Mutating a nanobody against a winged helix-turn-helix protein

The target is a winged helix-turn-helix domain-containing protein from uncultured Acetatifactor sp.

Target sequence: MSCWCVLKRNECSQNVYRMDNVAIHEKEHMVLLDGNPVELKPMEYSLLLMLVRHPNMVFSREQLLQEVWGDRYFGETRTVDNHIAILRKKLNWSEKIVTVHRVGYKLEVR

Starting nanobody, numbered sequentially rather than by an antibody scheme: QVQLVESGGGLVQAEGSLRLSCLVSGDISGGVSMGWYRQAPGKQREFVARIGMFGRIDYADSVRGRFTISKDNSKKTLYLQMGSLQPEDTAVYYCRLLYRGDYWGQGTQVTVSS

Modelled complex:
């Protein structure tokens, strides 16, 4: 997690995450892959943000459902799997988002 | 093995207060989410309040401002302080703990009379 502070026209942002070739500007809800914008649906973005805030932490599907989708969710844990697959594809992170067998998912950062 | 035991339910008059407790037993390491749900007769179980695994507190709109969720890690106990109780709050209240698994208590009855 990195932050830089500026005055007047520039503000300190603690909501910019950089992970390999991806940059996430939280205030703008903007994701860049190799400097190019990537379109993520709201829940895809929310899931991504949860993972990048807690690198190397293993989340169960139920934990991700509750923390990302909340208590008004009407679907199944398979929704988590589908969103993980979308993130892997859109960010070219098939090796960064790791399936932990019988447990869940983590974003692996060296 | 994780077990949850609720207590503190009972009969109370409208505008009264109760504090529910949920004692957690078992080995827990890492972040857990804990919360309260309730089920009135003939209705589906509904969310009341939660402390997420990262400390975020959320309330159902129907209880916001009247109920307070808290926990005491040294006592392994989750609390629900219920104030300004109304007959519509009558329900069985369940403690929920989400860790690697999803755990529920057996519930405690809260009855609010007019």
């Amino acid at each position: 997690m990195s932050c830089w502070c500026v005055l007047k026209r520039n503000e300190c942002s603690q909501n910019v995450y950089r992970m390999d070739n991806v940059a996430i500007h939280e205030k703008e809800h903007m994701v860049l892959l190799d400097g190019n914008p990537v379109e993520l649906k709201p829940m895809e973005y929310s899931l991504l943000l949860m993972l990048v805030r807690h690198p190397n932490m293993v989340f169960s599907r139920e934990q991700l459902l509750q923390e990302v989708w909340g208590d008004r969710y009407f679907g199944e844990t398979r929704t988590v799997d589908n969103h993980i697959a979308i993130l892997r594809k859109k960010l070219n992170w098939s090796e960064k988002i790791v399936t932990v067998h019988r447990v869940g998912y983590k974003l692996e950062v060296r | 093995q994780v077990q949850l035991v609720e207590s503190g339910g009972g009969l109370v008059q409208a505008e009264g207060s109760l504090r529910l407790s949920c004692l957690v037993s078992g080995d827990i390491s890492g972040g857990v989410s804990m919360g309260w749900y309730r089920q009135a007769p003939g209705k589906q179980r509904e969310f009341v309040a939660r402390i997420g695994m990262f400390g975020r507190i959320d309330y159902a709109d129907s209880v916001r401002g009247r109920f307070t969720i808290s926990k005491d890690n040294s006592k392994k106990t989750l609390y629900l302080q219920m104030g300004s109780l109304q007959p519509e709050d009558t329900a069985v209240y369940y403690c929920r703990l989400l860790y690697r698994g999803d755990y529920w208590g057996q519930g405690t009855q809260v009855t609010v009379s007019s």

Every structure and outcome here is a model's prediction, untested by experiment.

Problem. Binder R50, in CDR2, lies against target Q66 and forms a salt bridge with D71. Is the R50Y variant predicted to bind worse than the starting design?

Solution. Yes, it is predicted to be worse. Tyrosine keeps target Q66 and hydrogen bonds to E67, but the salt bridge disappears, as do hydrogen bonds from binder S33 and Y37. Target D71 probably prefers a positive partner. The start remains our working design.

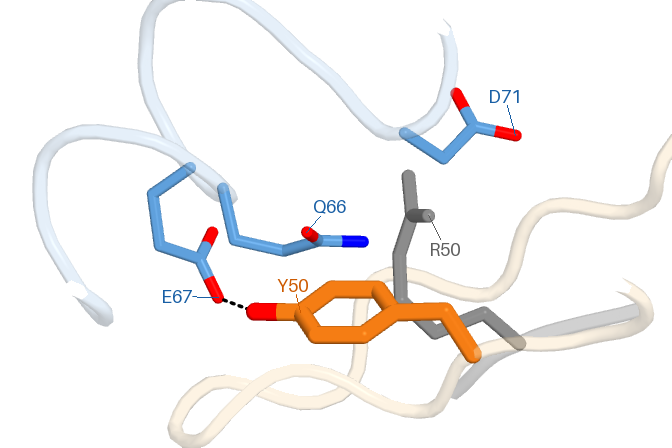
R50Y beside target Q66, E67 and D71, with the old side chain gray, the new one orange and target residues blue. Only one of the repeated predictions is pictured each time, with dashes for its possible hydrogen bonds; a bond that most other predictions lack is treated as absent in the text.

Problem. Binder F54, also in CDR2, rests on target M50, H54, M57 and F59. Before I order F54V, tell me: should we expect it to hurt binding?

Solution. Yes, predicted binding suffers. Valine reaches only target H54 and F59, and seems too small to cover this largely nonpolar patch.

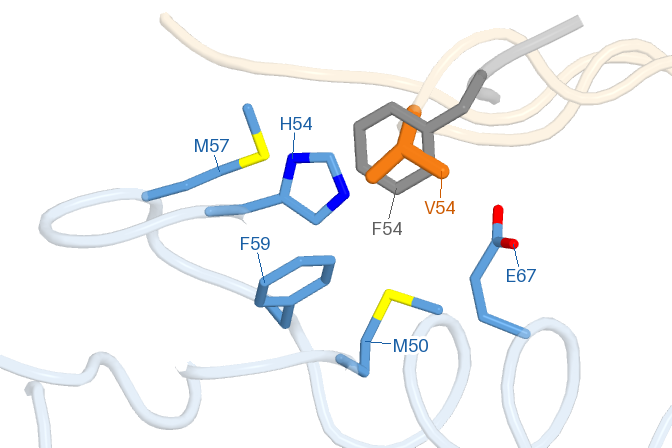
F54V beside target M50, H54, M57 and F59.

Problem. Binder G31 in CDR1 grazes target Q63, while binder R100 in CDR3 brushes target S60, Q63 and V103. Is predicted binding lost with G31P/R100L?

Solution. No, the model shows a gain, and this becomes the working design. Proline meets target M57, leucine meets target V103, and binder R96 gains a salt bridge to target E62. Nonpolar contact plausibly helps, though neither mutation can claim the credit alone.

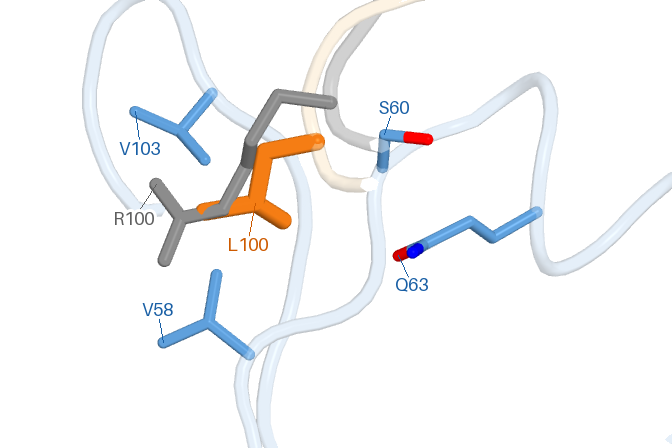
R100L beside target V58, S60, Q63 and V103.

Problem. In CDR2, G52 skims target E67, F54 covers the nonpolar patch, and Y59 has no lasting contact. Say whether G52L/F54L/Y59I raises predicted binding.

Solution. It doesn't; predicted binding falls sharply, and the model cannot place the nanobody reliably. Losing the ring may contribute, but the three effects are inseparable.

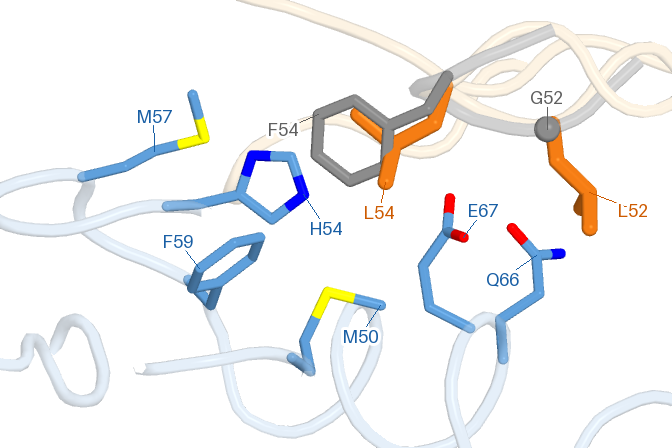
F54L and G52L beside target H54, M57, F59 and E67.

Problem. Binder P31 contacts target M57, binder G52 skims target E67, and binder L100 contacts target V103. Does P31A/G52R/L100Y raise, lower or preserve modelled binding?

Solution. It greatly lowers modelled binding. The nanobody sits differently: arginine hydrogen bonds to the backbone of target E67 and V68, tyrosine lies on target H54 and M57 and bonds to the P55 backbone, and alanine hardly reaches the target. The larger side chains may not fit the earlier arrangement.

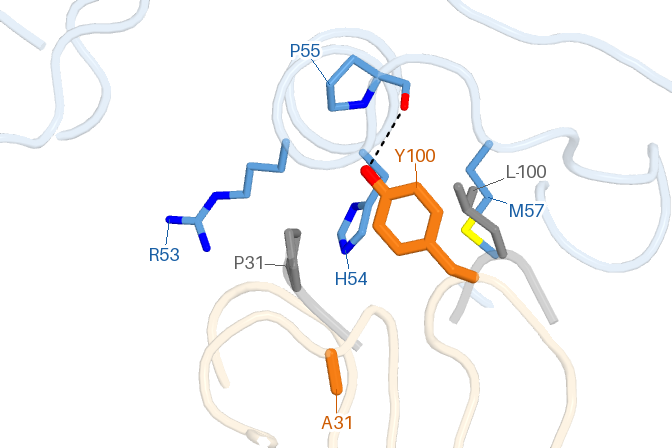
L100Y and P31A near target H54, P55 and M57, with the old binder laid onto the new pose.

Problem. Binder L100 sits against target V103. Is the L100Q variant expected to bind worse than the working design?

Solution. Yes, it is computed to be worse. Glutamine still touches target V103, but binder R96 loses its salt bridge. Leucine probably suits a nonpolar neighbor better and may help position the loop.

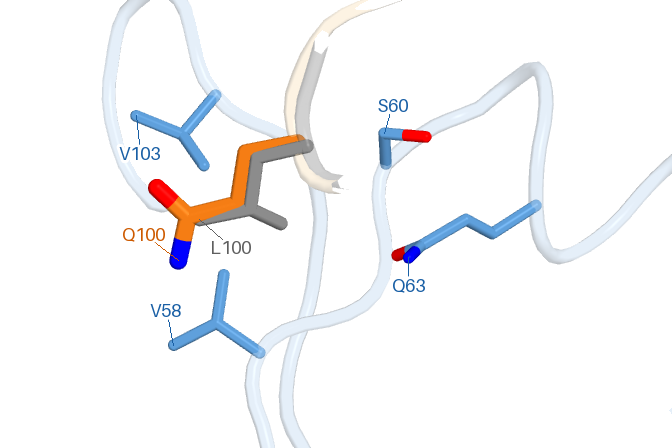
L100Q beside target V58, S60, Q63 and V103.

Problem. Binder F54 touches target M50, H54, M57 and F59. Before F54R goes on the order sheet, is it predicted to hurt?

Solution. Yes, expected binding suffers badly, and no dependable complex emerges. A charged side chain is probably a poor match for methionines and an aromatic ring.

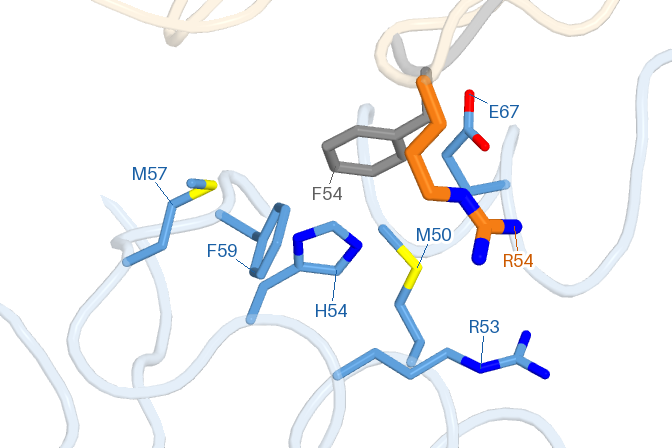
F54R beside target M50, H54, M57 and F59.

Problem. Binder M53 contacts target F59, Q63 and E67, next to binder F54 on its patch. In CDR3, the Y99 backbone hydrogen bonds to target Q63. Is modelled binding lost with M53Y/F54M/Y99H?

Solution. Yes, it declines steeply in the model, leaving the placement uncertain. Changing both residues that touch target F59 may be responsible, although no mutation is isolated.

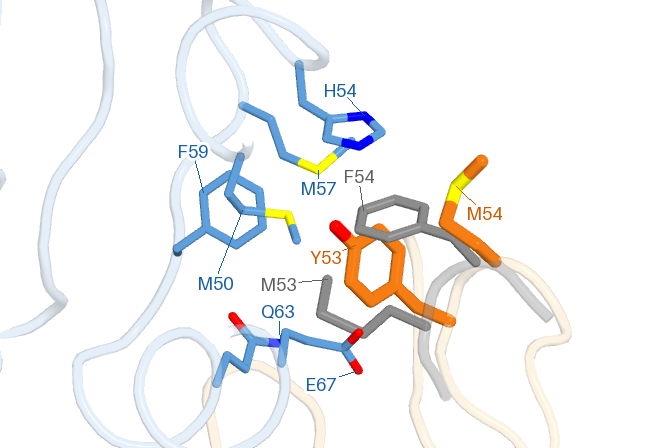
M53Y and F54M near target M57, F59 and Q63, with the variant laid onto the earlier pose.

Problem. Binder Y99 holds target Q63 through its backbone. Say whether Y99G raises predicted binding.

Solution. It does, in the model, and Y99G joins the working design. Glycine keeps the hydrogen bond, which needs no side chain. That contact doesn't explain the gain; perhaps glycine lets the loop settle more comfortably.

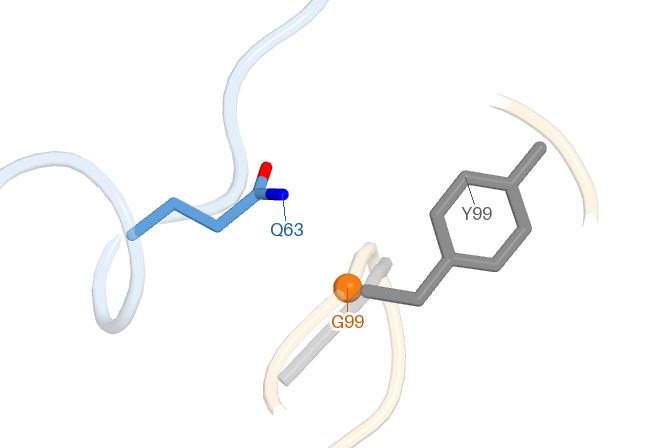
Y99G beside target Q63.

Problem. Binder F54 covers its patch, and binder L100 now lies against target V58, S60 and V103. Indicate whether F54K/L100T raises, lowers or preserves expected binding.

Solution. It lowers expected binding drastically, with no trustworthy placement. Both mutations put polar groups where nonpolar ones seem preferred.

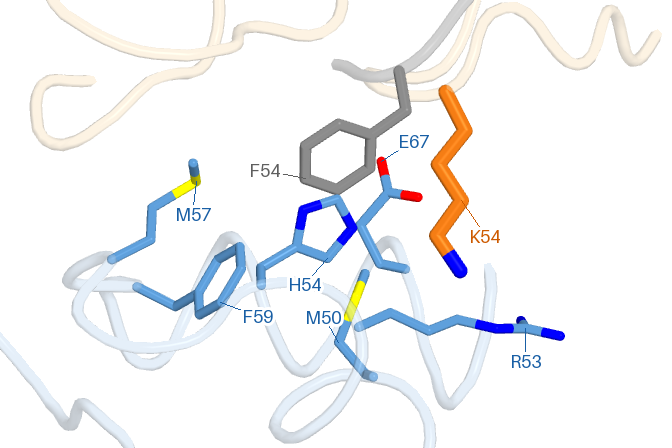
F54K beside target M50, H54, M57 and F59.

Problem. Binder L98, in CDR3, rests against target E62, Q63 and Q66. Is the L98R variant predicted to bind worse than the working design?

Solution. Yes, the prediction is far worse. There is no reliable structure to explain why, but a nearby glutamate is evidently not enough to favor arginine in this sequence.

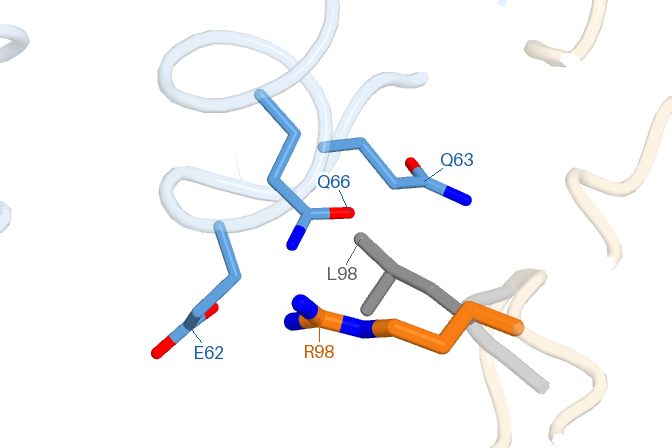
L98R beside target E62, Q63 and Q66.

Problem. Binder G52 grazes target E67, binder M53 contacts target F59, Q63 and E67, and binder L98 contacts target E62, Q63 and Q66. Before I order G52N/M53L/L98R, should we expect harm?

Solution. Yes, computed binding suffers severely, and the complex is too uncertain to show which mutation is responsible.

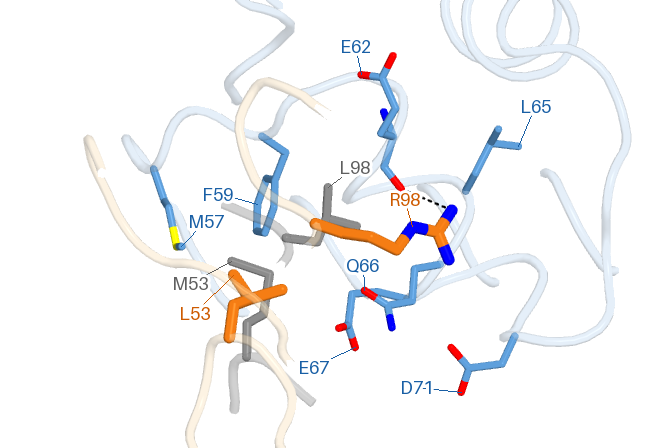
M53L and L98R beside target F59, E62, Q66 and E67.

Problem. Binder F54, L98 and L100 occupy the surfaces around target F59, E62 and V103, respectively. Is predicted binding lost with F54V/L98R/L100R?

Solution. Yes, predicted binding declines sharply, without a settled pose. F54V and L98R have each fared poorly alone, and removing L100 probably adds to the cost.

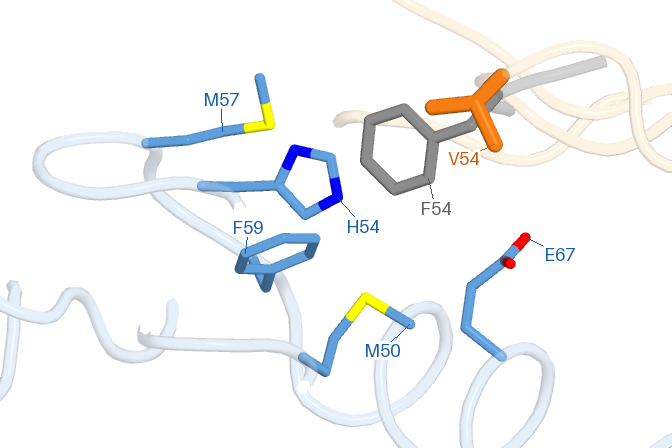
F54V near target H54, M57 and F59, with the variant laid onto the earlier pose.

Problem. Binder L98 and L100 lie by target E62 and V103, and the G99 between them bonds to target Q63. Say whether L98F/G99L/L100H raises modelled binding.

Solution. It doesn't; modelled binding drops greatly, and no convincing complex forms. Three bulkier residues in a row may crowd CDR3.

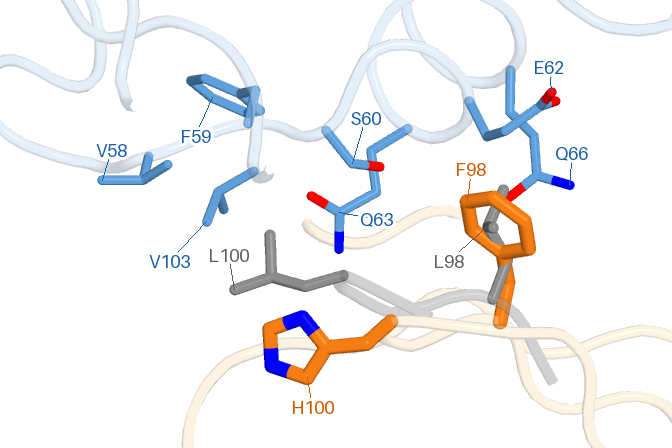
L98F and L100H beside target S60, E62, Q66 and V103.

Problem. In CDR2, G52 brushes target E67 and D58 has no steady partner. Binder L98 contacts target E62, Q63 and Q66. Does G52N/D58A/L98R raise, lower or preserve predicted binding?

Solution. It raises predicted binding, and all three mutations enter the working design. Asparagine hydrogen bonds to target E67, arginine forms a salt bridge with target E62, and alanine just reaches target D71. Binder Y37 gains contacts with target D71 and F74, while binder P31 trades target M57 for Q63.

Recall that L98R fares badly alone and with G52N/M53L. Removing a negative charge near target D71 may make the difference, as may having N52 with M53 intact, but no variant separates these explanations.

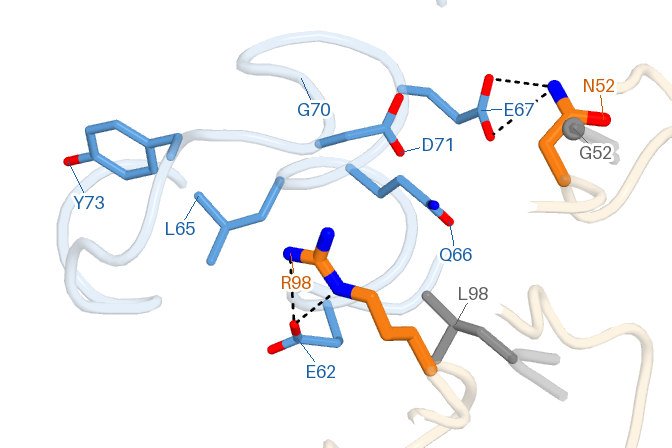
L98R and G52N beside target E62, Q66, E67 and D71.

Problem. Binder F54 now contacts target H54, M57, F59 and E67. Is the F54I variant expected to bind worse than the working design?

Solution. Yes, it is predicted to be far worse, with no reliable placement. Being nonpolar seems insufficient here; the ring's flat shape and reach probably matter.

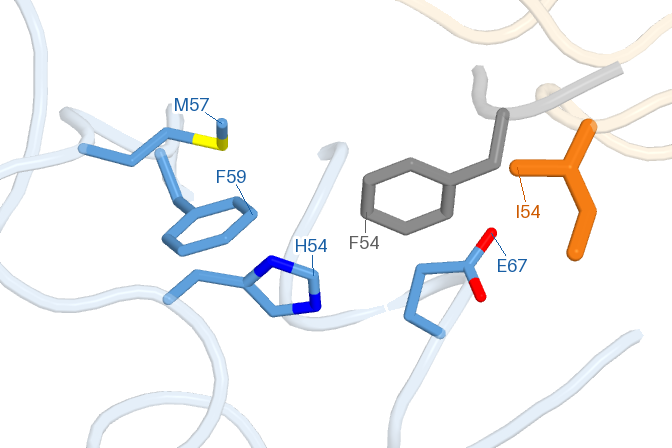
F54I beside target H54, M57, F59 and E67.

Problem. Binder F54 covers that same patch, L100 meets target V103, and binder G101 grazes target E62. Before I order F54L/L100I/G101S, tell me: is it predicted to hurt?

Solution. Yes, modelled binding suffers greatly. Leucine keeps only target M57, isoleucine loses target V103, and serine still only grazes target E62. These conservative swaps appear to loosen two nonpolar contacts at once.

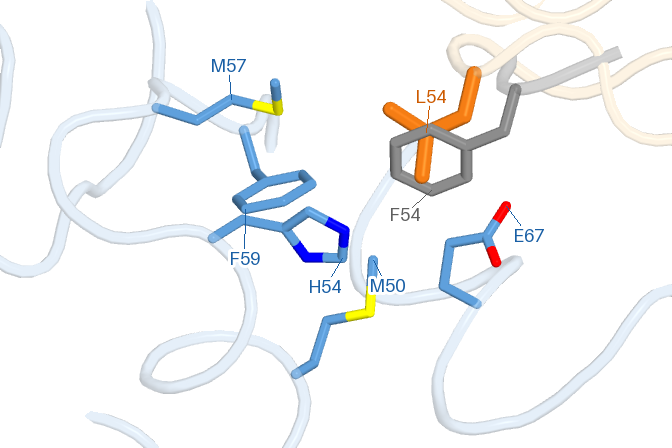
F54L beside target H54, M57, F59 and E67.

Problem. Binder R96, in CDR3, forms a salt bridge with target E62. Is predicted binding lost with R96I?

Solution. Yes, predicted binding declines steeply. Isoleucine finds no lasting partner, binder R98 also loses its salt bridge, and binder W104 leaves target F74. Gains elsewhere don't compensate, suggesting that R96 supports the surrounding interface as well as supplying charge.

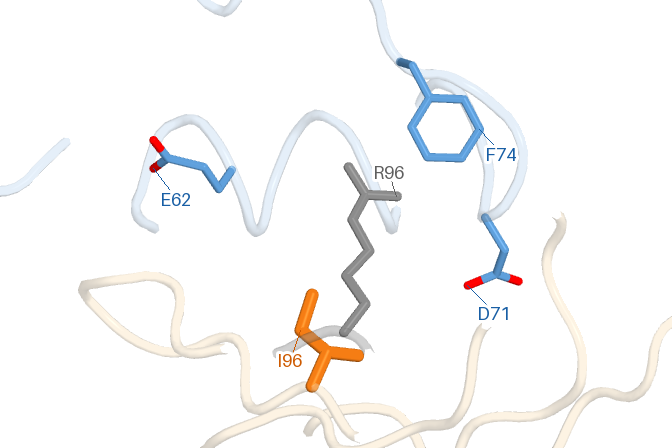
R96I beside target E62, D71 and F74.

The best design overall carries G31P/G52N/D58A/L98R/Y99G/R100L. It is predicted to bind far better than the start, with a confidently modelled interface.

Final sequence: QVQLVESGGGLVQAEGSLRLSCLVSGDISGPVSMGWYRQAPGKQREFVARINMFGRIAYADSVRGRFTISKDNSKKTLYLQMGSLQPEDTAVYYCRLRGLGDYWGQGTQVTVSS

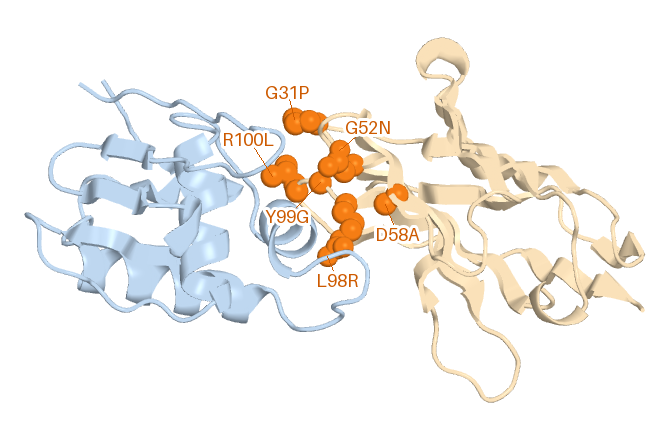
The final complex, with the target pale blue, the binder pale orange and side chains that differ from the start as orange spheres.

So what does this target want? The predictions favor phenylalanine at binder position 54, against target H54, M57 and F59, and leucine at binder position 100, against target V103. Binder M53 shares the first patch, though it is never changed alone.

They also favor positive or polar partners for the target's acids: binder R50 for D71, binder R96 for E62 and, as a set with A58, binder N52 for E67 and binder R98 for E62. Binder P31 and G99 supply backbone hydrogen bonds, finally to target Q63 and S60, while framework Y37, F47 and W104 rest on the target loop from D71 to F74.

The predictions argue against smaller, branched or charged replacements for binder F54, polar residues at 100, added bulk across 98 to 100, and removing the charge at 50 or 96. They favor arginine at 98 only in the company of G52N/D58A, so those mutations are best carried together.